Recognition of a PemK/MazF family toxin by a helical minibinder

The target was a PemK/MazF family toxin from a type II toxin-antitoxin system: MAGSGRVPLRGEIWWVQTPSRPGDPHQPRPALCVSADVRNRNRDHALFVPIYSRGRPGPTRVVLSRGTGGLPHDSIAFCEEVTTLDFDFLAEGPLGDVVPERVLREAVLAIRRAAGDVVLDD

The starting design was a minibinder of 70 residues: MKLTREERYEVFFAILEKLAKEYGLEDELDSPEIAWIFDDILEFEPDISLEELEKEFREMLEEVKERRER

Modelled complex:
Amino acid sequence: MAGSGRVPLRGEIWWVQTPSRPGDPHQPRPALCVSADVRNRNRDHALFVPIYSRGRPGPTRVVLSRGTGGLPHDSIAFCEEVTTLDFDFLAEGPLGDVVPERVLREAVLAIRRAAGDVVLDD
Amino acid sequence: MKLTREERYEVFFAILEKLAKEYGLEDELDSPEIAWIFDDILEFEPDISLEELEKEFREMLEEVKERRER
Repeated sequence: MAGSGRVPLRGEIWWVQTPSRPGDPHQPRPALCVSADVRNRNRDHALFVPIYSRGRPGPTRVVLSRGTGGLPHDSIAFCEEVTTLDFDFLAEGPLGDVVPERVLREAVLAIRRAAGDVVLDD
Repeated sequence: MKLTREERYEVFFAILEKLAKEYGLEDELDSPEIAWIFDDILEFEPDISLEELEKEFREMLEEVKERRER
């Protein structure tokens, strides 16, 4: 289904194709949509945070339990890797319902830390 | 002496394929879920022991089987 039936909502997790780079493998991975719904509806791209099934936790990452947003496995969102993805890179989804609001707040804070916005952490 | 990434891929996938046969899940080997978890183990766990690798693959396959049977 193309177009309107594939517009991601903020807080949904989708299987996405990673952006192509020379020598970079193109394996699908889950990614969390963090951009506002009004932007998503009015563009052909959105902001996504990639999700890995391994990795070390840290201040720019959010630990996600199996089942969150439909995730099939305990995972970590690498918020320092937030990127714009054209909707053509959405492979399959959403995996489930939007994640709880606290997860979205943690992801935004993690992005802010990755961007060096540490003075607002209080 | 150390295995290359390609050699690890071949060993790890052979183990996964054997275990998937045991679980009756060979048709899931192409699924995004299994590919995602396999690829991340290969990337993040280059020194994983074969015993630990089998444990991880069995836990993954059990989750897939439970979900399919519901």

All structures and binding outcomes described here were computed rather than measured.

The binder lay against the toxin mainly along helix 3. Its Trp36 sat among target residues including Trp15, Pro30, Ile51 and Tyr52, and its Asp40 met target Arg29 and Ser53. Binder Pro32 and Phe44 flanked this pair, while Glu56 and Glu63 of helix 4 formed salt bridges with target Arg54 and Arg66, respectively.

Round 1. Following Trp36Thr and Glu56Asp, the binder was predicted to bind far less tightly than the starting design, which was kept. No reliable placement emerged. Threonine probably could not fill the indole's space or replace its hydrogen bond to the target Ile51 backbone, though shortening the acid that paired with target Arg54 may also have mattered.

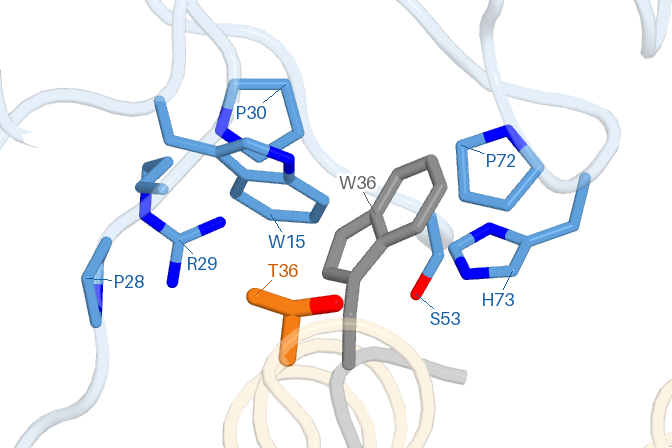
Trp36Thr is shown with the old side chain in gray, the new in orange, and target residues, including Trp15, Pro30 and Ser53, in blue. In every panel, a dashed line is a polar contact in that particular model; some don't hold up in repeat predictions, and the text doesn't count them.

Round 2. Relative to the starting design, Trp36Val, Ile41Tyr and Phe44Trp seemed in the model to strongly disfavor complex formation. The variant's position was uncertain. A small side chain had again replaced the indole, while two residues that had rested on target Arg54 grew bulkier, so either a cavity or crowding could have been responsible.

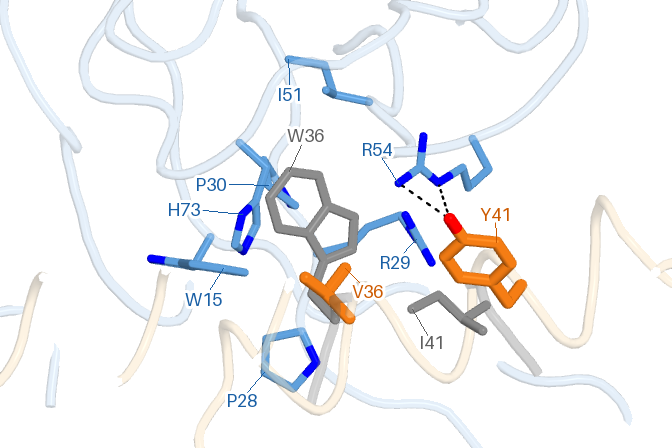
Trp36Val and Ile41Tyr appear with target Trp15, Ile51 and Arg54.

Round 3. Modeling suggested that, upon Pro32Phe and Ala35Val, the binder gained considerable affinity. Proline had touched only target Trp15, whereas phenylalanine also reached Pro28, Ala91 and Glu92. Alanine had grazed target Gln27, but valine settled against Pro28, and binder Asp39 gained a hydrogen bond to target Gln27. Greater burial of nonpolar surface plausibly explained the gain, and both substitutions were carried forward.

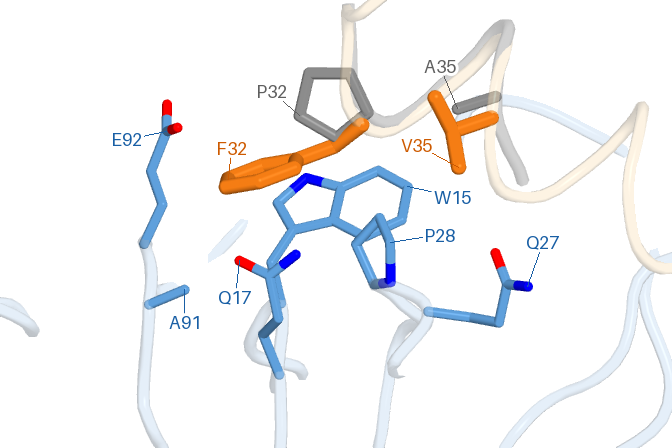
Pro32Phe and Ala35Val appear with target Trp15, Pro28, Ala91 and Glu92.

Round 4. Relative to the best design so far, Glu33Ile, Val35Met and Phe44Asn weakened the predicted association. Binder Phe44 had covered target Tyr52, Arg54, Gly55 and Phe78, a patch that the small, polar asparagine hardly reached. Methionine lay on target Gln27 instead of Pro28, while isoleucine kept the glutamate's neighbors. Lost aromatic packing was a likely contributor.

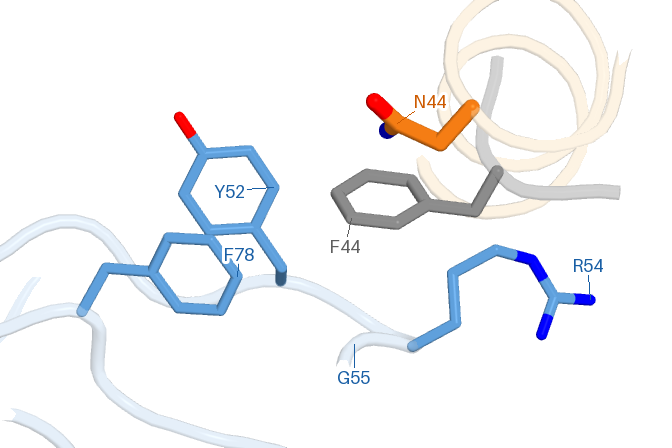
Phe44Asn is shown beside target Tyr52, Arg54, Gly55 and Phe78.

Round 5. Following Phe32Leu, Asp39Tyr and Arg67Lys, the binder was expected to bind less tightly than the best design so far. Leucine fell short of target Ala91, and tyrosine leaned on target His26 and Gln27 without the aspartate's hydrogen bond. Either loss could have counted, whereas lysine in helix 4 merely brushed target Pro72, as arginine had.

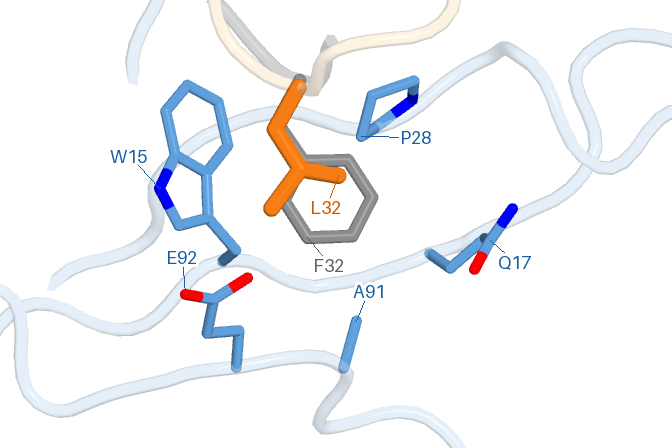
Phe32Leu is shown beside target Trp15, Pro28, Ala91 and Glu92.

Round 6. Compared with the best design so far, Trp36Met and Asp40Val seemed to strongly disfavor the modeled complex, and no dependable arrangement was found. Valine could not reproduce the aspartate's salt bridge to target Arg29 or its hydrogen bonds to the Ser53 backbone and side chain. Methionine, although hydrophobic, lacked the indole's flat face and hydrogen bond donor.

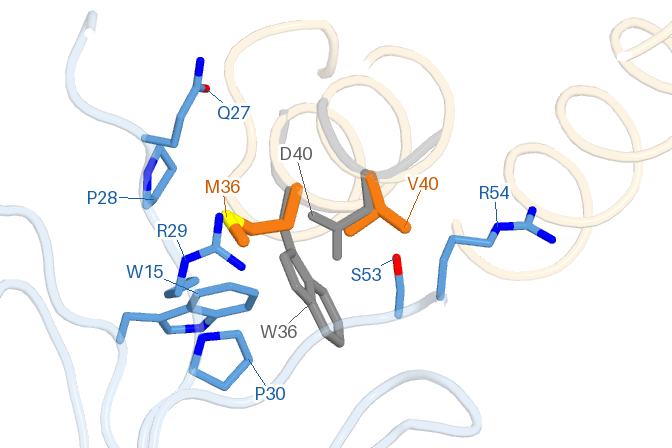
Trp36Met and Asp40Val are laid onto the earlier design's pose, near target Trp15, Arg29 and Ser53.

Round 7. Modeling suggested that, upon Phe32Pro, Trp36Tyr and Ile37Val, the binder lost much of its affinity. Tyrosine occupied the tryptophan's site and hydrogen bonded to target Ser75, but the bond to the Ile51 backbone was gone. Proline gave up target Ala91 and Glu92, while valine still touched His73. Shrinking both aromatic residues probably loosened the fit, since binder Val35 and Asp39 also lost their contacts.

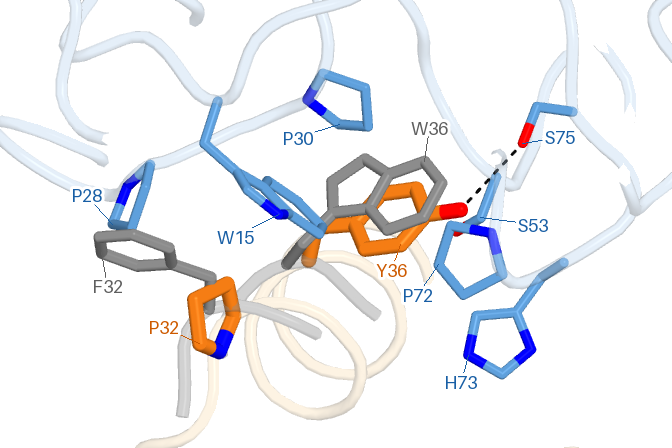
Trp36Tyr and Phe32Pro appear with target Trp15, Pro28, Pro30 and Ser75.

Round 8. Relative to the best design so far, Asp39Pro and Glu63Asp greatly weakened the computed association. The shorter acid still paired with target Arg66, and proline still touched target Gln27, though without a hydrogen bond. These modest changes hardly explained so large a loss. Proline, which lacks a backbone amide hydrogen, may have distorted helix 3 beside binder Asp40, which lost contact with target Tyr52.

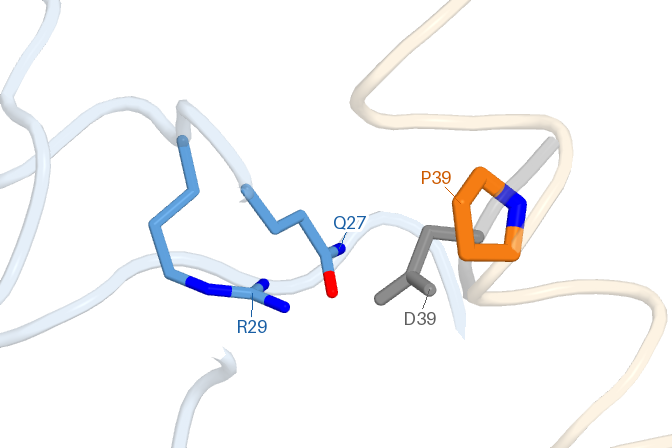
Asp39Pro is shown beside target Gln27 and Arg29.

Round 9. Following Arg5Met, Asp40Ser and Glu63Asp, the binder was predicted to bind far less tightly and could not be placed with confidence. Binder Arg5 had only skimmed target Gln27, and aspartate at position 63 had kept its salt bridge in round 8. Suspicion therefore fell on the serine, which had no charge to offer target Arg29, although its effect was not isolated.

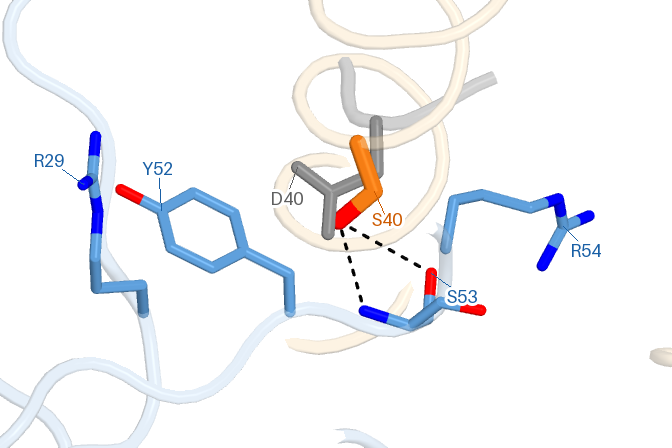
Asp40Ser is shown beside target Arg29, Tyr52, Ser53 and Arg54.

Round 10. Against the best design so far, Phe32Tyr, Glu45Trp and Arg67Trp seemed in the model to disfavor complex formation. Tyrosine missed target Ala91, and tryptophan at loop position 45 replaced a salt bridge to target Arg54 with simple packing. Binder Trp67 spread over target Arg66, Leu71 and Pro72, but this added contact apparently did not repay the losses.

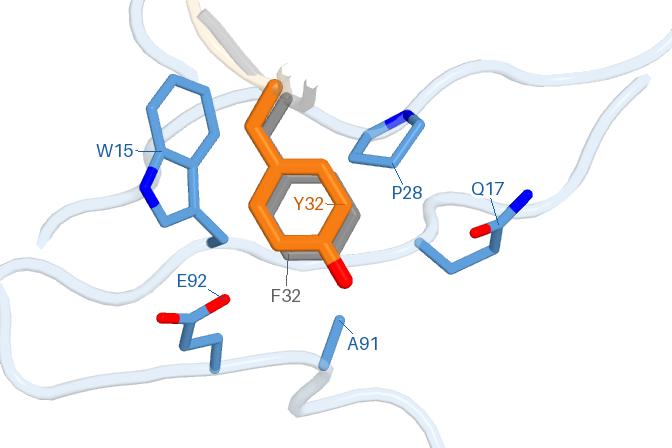
Phe32Tyr is shown beside target Trp15, Pro28, Ala91 and Glu92.

Round 11. Modeling suggested that, upon Glu33Pro, Ile41Gln and Met60Tyr, the binder lost a great deal of affinity. Proline kept the contacts with target Trp15 and Pro72, but glutamine scarcely reached target Arg54, where isoleucine had rested. Tyrosine, replacing a methionine with no steady contact, grazed target Pro72 and His73. The hydrogen bond to target Gln27 also vanished, yet the contacts only partly explained the drop.

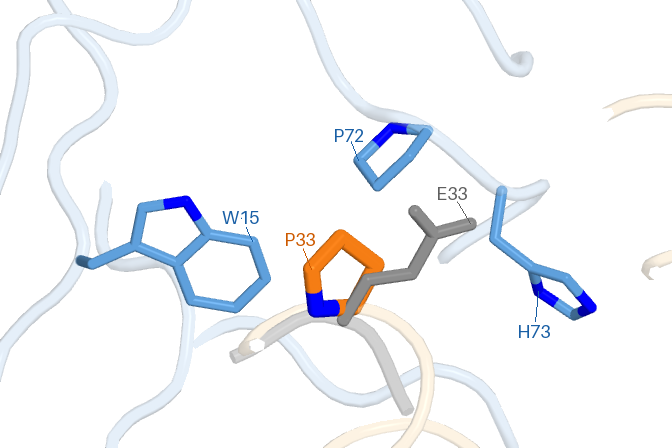
Glu33Pro is shown beside target Trp15, Pro72 and His73.

Round 12. Relative to the best design so far, Phe32Leu, Ile37Gln and Ile41Trp sharply weakened the predicted association. Leucine again missed target Ala91, while glutamine and tryptophan kept the isoleucines' partners, target His73 and Arg54. Binder Glu56, however, lost its salt bridge to that arginine, and binder Val35 moved from target Pro28 to Gln27. The larger side chain at position 41 may have disturbed the fit.

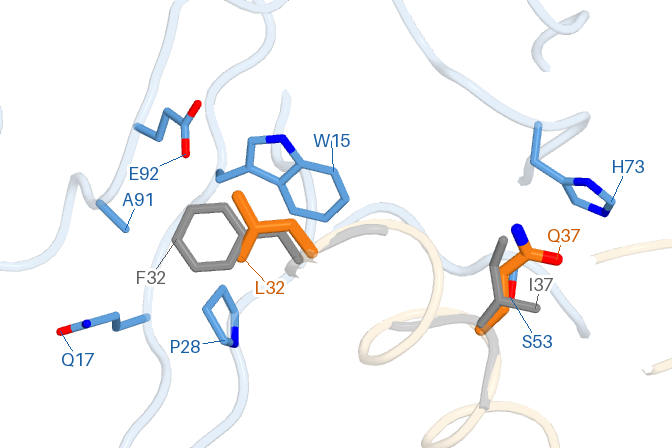
Phe32Leu and Ile37Gln appear with target Trp15, Pro28, His73 and Ala91.

Round 13. Following Tyr9Phe, Asp39Asn and Met60Leu, the binder was expected to bind more tightly, and all three substitutions were carried forward. Asparagine stayed against target Gln27 without the hydrogen bond, which suggested that this bond was dispensable. Leucine in helix 4 just reached target His73, and position 9 in helix 1 made no lasting contact before or after. The contacts did not explain the gain.

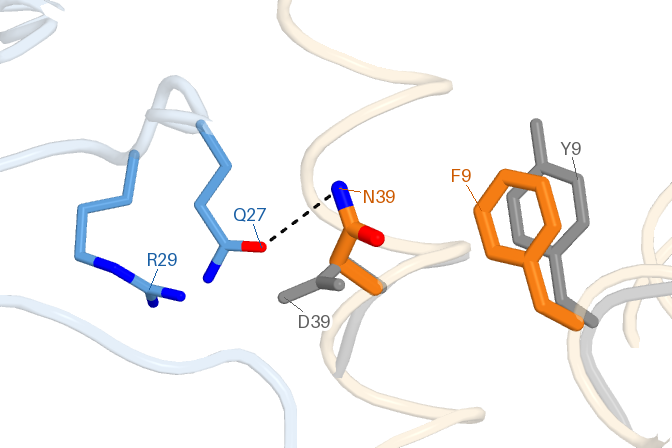
Asp39Asn and Tyr9Phe appear with target Gln27 and Arg29.

Round 14. Relative to this new best design, Ile37His, Asp40Ser and Ile41Asp seemed to strongly disfavor the modeled complex, leaving no trustworthy geometry. The carboxylate that had engaged target Arg29 and Ser53 was removed, along with the nonpolar side chains on target His73 and Arg54. An acid one position along apparently could not stand in, perhaps because adjacent helical residues point in different directions.

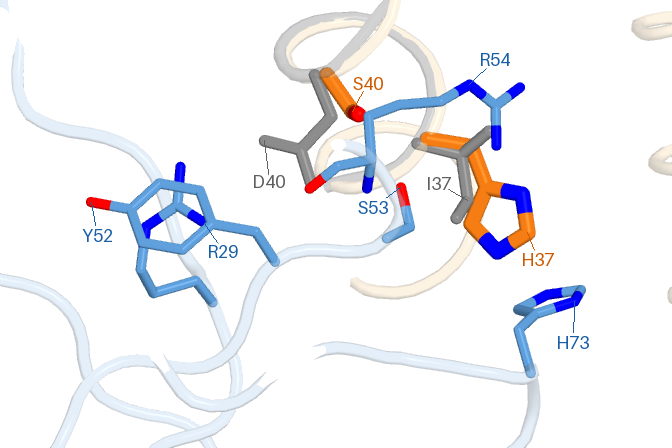
Asp40Ser and Ile37His are laid onto the earlier design's pose, near target Arg29, Ser53 and His73.

Round 15. Modeling suggested that, upon Phe32Pro, Trp36Tyr and Asn39Gly, the binder suffered a large loss of affinity. Tyrosine hydrogen bonded to target Ser75 and the backbone of Tyr52 and Ser53 instead of Ile51. Proline touched only target Trp15, and glycine, a poor helix former, let go of target Gln27. The new hydrogen bonds apparently could not offset the lost packing.

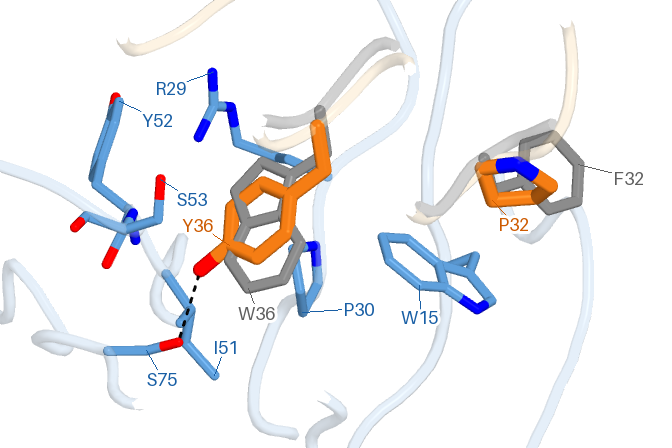
Trp36Tyr and Phe32Pro appear with target Trp15, Tyr52, Ser53 and Ser75.

Round 16. Relative to the best design so far, Val35Phe, Trp36Met and Asn39Met greatly weakened the computed association. As in round 6, a variant with methionine at position 36 had no convincing binding mode. Loss of the indole was the likeliest cause, although phenylalanine may also have been too large where valine had met target Pro28.

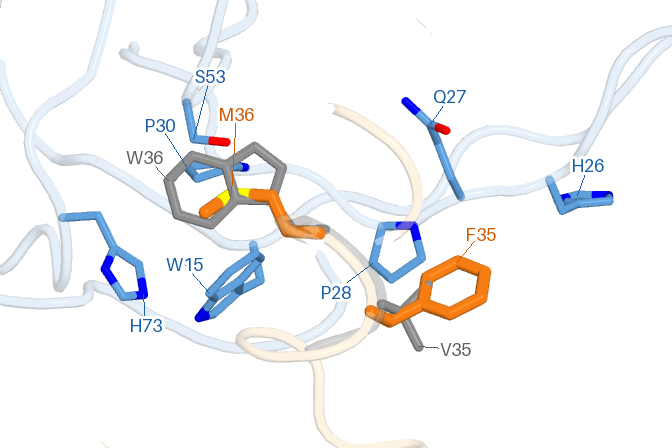
Trp36Met and Val35Phe appear with target Trp15, Gln27, Pro28 and Pro30.

Round 17. Following Glu10Lys, Phe12Trp and Glu43Asp, the binder was predicted to bind more tightly, and all three substitutions were retained. Positions 10 and 12 in helix 1 had no steady target contact in either form. Aspartate in helix 3 came lightly against target Gln27, too small a change to explain the result. An indirect effect on the binder's fold or charge was possible.

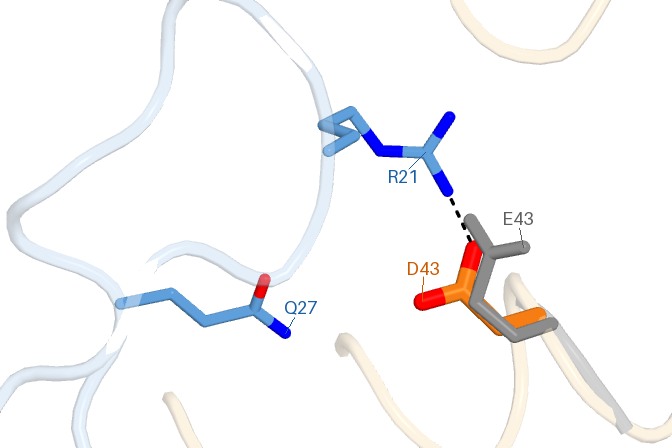
Glu43Asp is shown with target Arg21 and Gln27.

Round 18. Against the best design so far, Glu33Pro, Asp40Ala and Glu63Thr seemed in the model to strongly disfavor complex formation, and the binder's placement became unreliable. Both glutamates had by then been hydrogen bonded to target His73, and binder Asp40 and Glu63 had paired with target Arg29 and Arg66. Removing all three acids probably dismantled much of the polar interface.

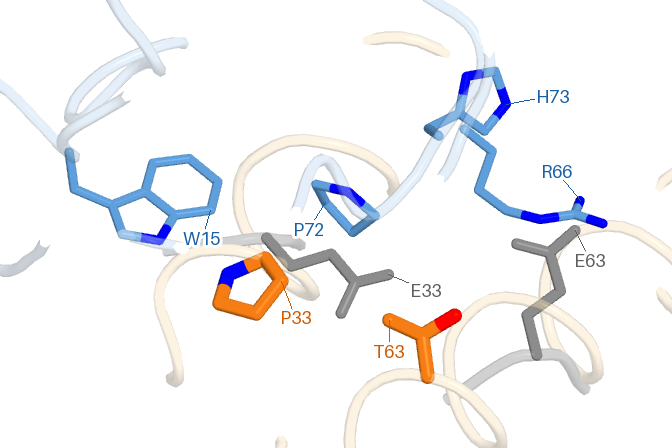
Glu33Pro and Glu63Thr appear with target Trp15, Arg66, Pro72 and His73.

The best design overall came from round 17 and was predicted to bind far better than the start. It carried Tyr9Phe, Glu10Lys, Phe12Trp, Pro32Phe, Ala35Val, Asp39Asn, Glu43Asp and Met60Leu.

Its sequence was: MKLTREERFKVWFAILEKLAKEYGLEDELDSFEIVWIFNDILDFEPDISLEELEKEFRELLEEVKERRER

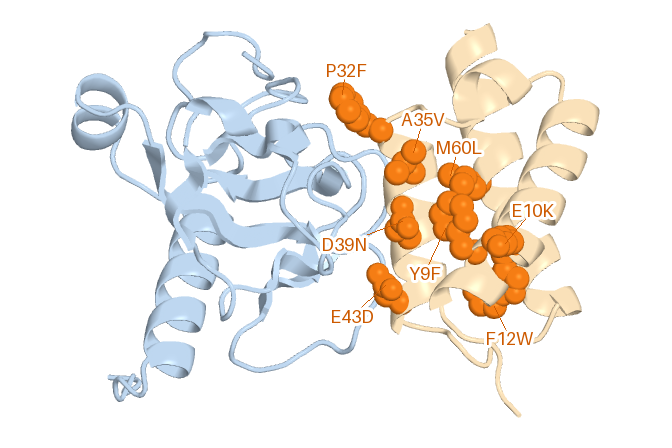
The final complex is shown with the target in pale blue, the binder in pale orange, and side chains that differ from the start as orange spheres.

For this target, the predictions favored a helix presenting tryptophan at position 36 and aspartate one turn later at 40. The indole filled the site around target Trp15 and Pro30 and bonded to the Ile51 backbone, while the carboxylate engaged target Arg29 and Ser53. Around this pair, the favored designs placed nonpolar side chains: Phe32 and Val35 over target Pro28, Ile37 on target His73, Ile41 on target Arg54, and Phe44 against target Tyr52 and Phe78. Binder glutamates at 33, 45, 56 and 63 complemented target His73, Arg54 and Arg66.

The predictions disfavored every variant that replaced binder Trp36, Asp40, Phe32, Phe44 or either of those isoleucines, and every one that introduced proline into helix 3. Because substitutions always came in groups, these preferences remained inferences, best supported at positions 36 and 40.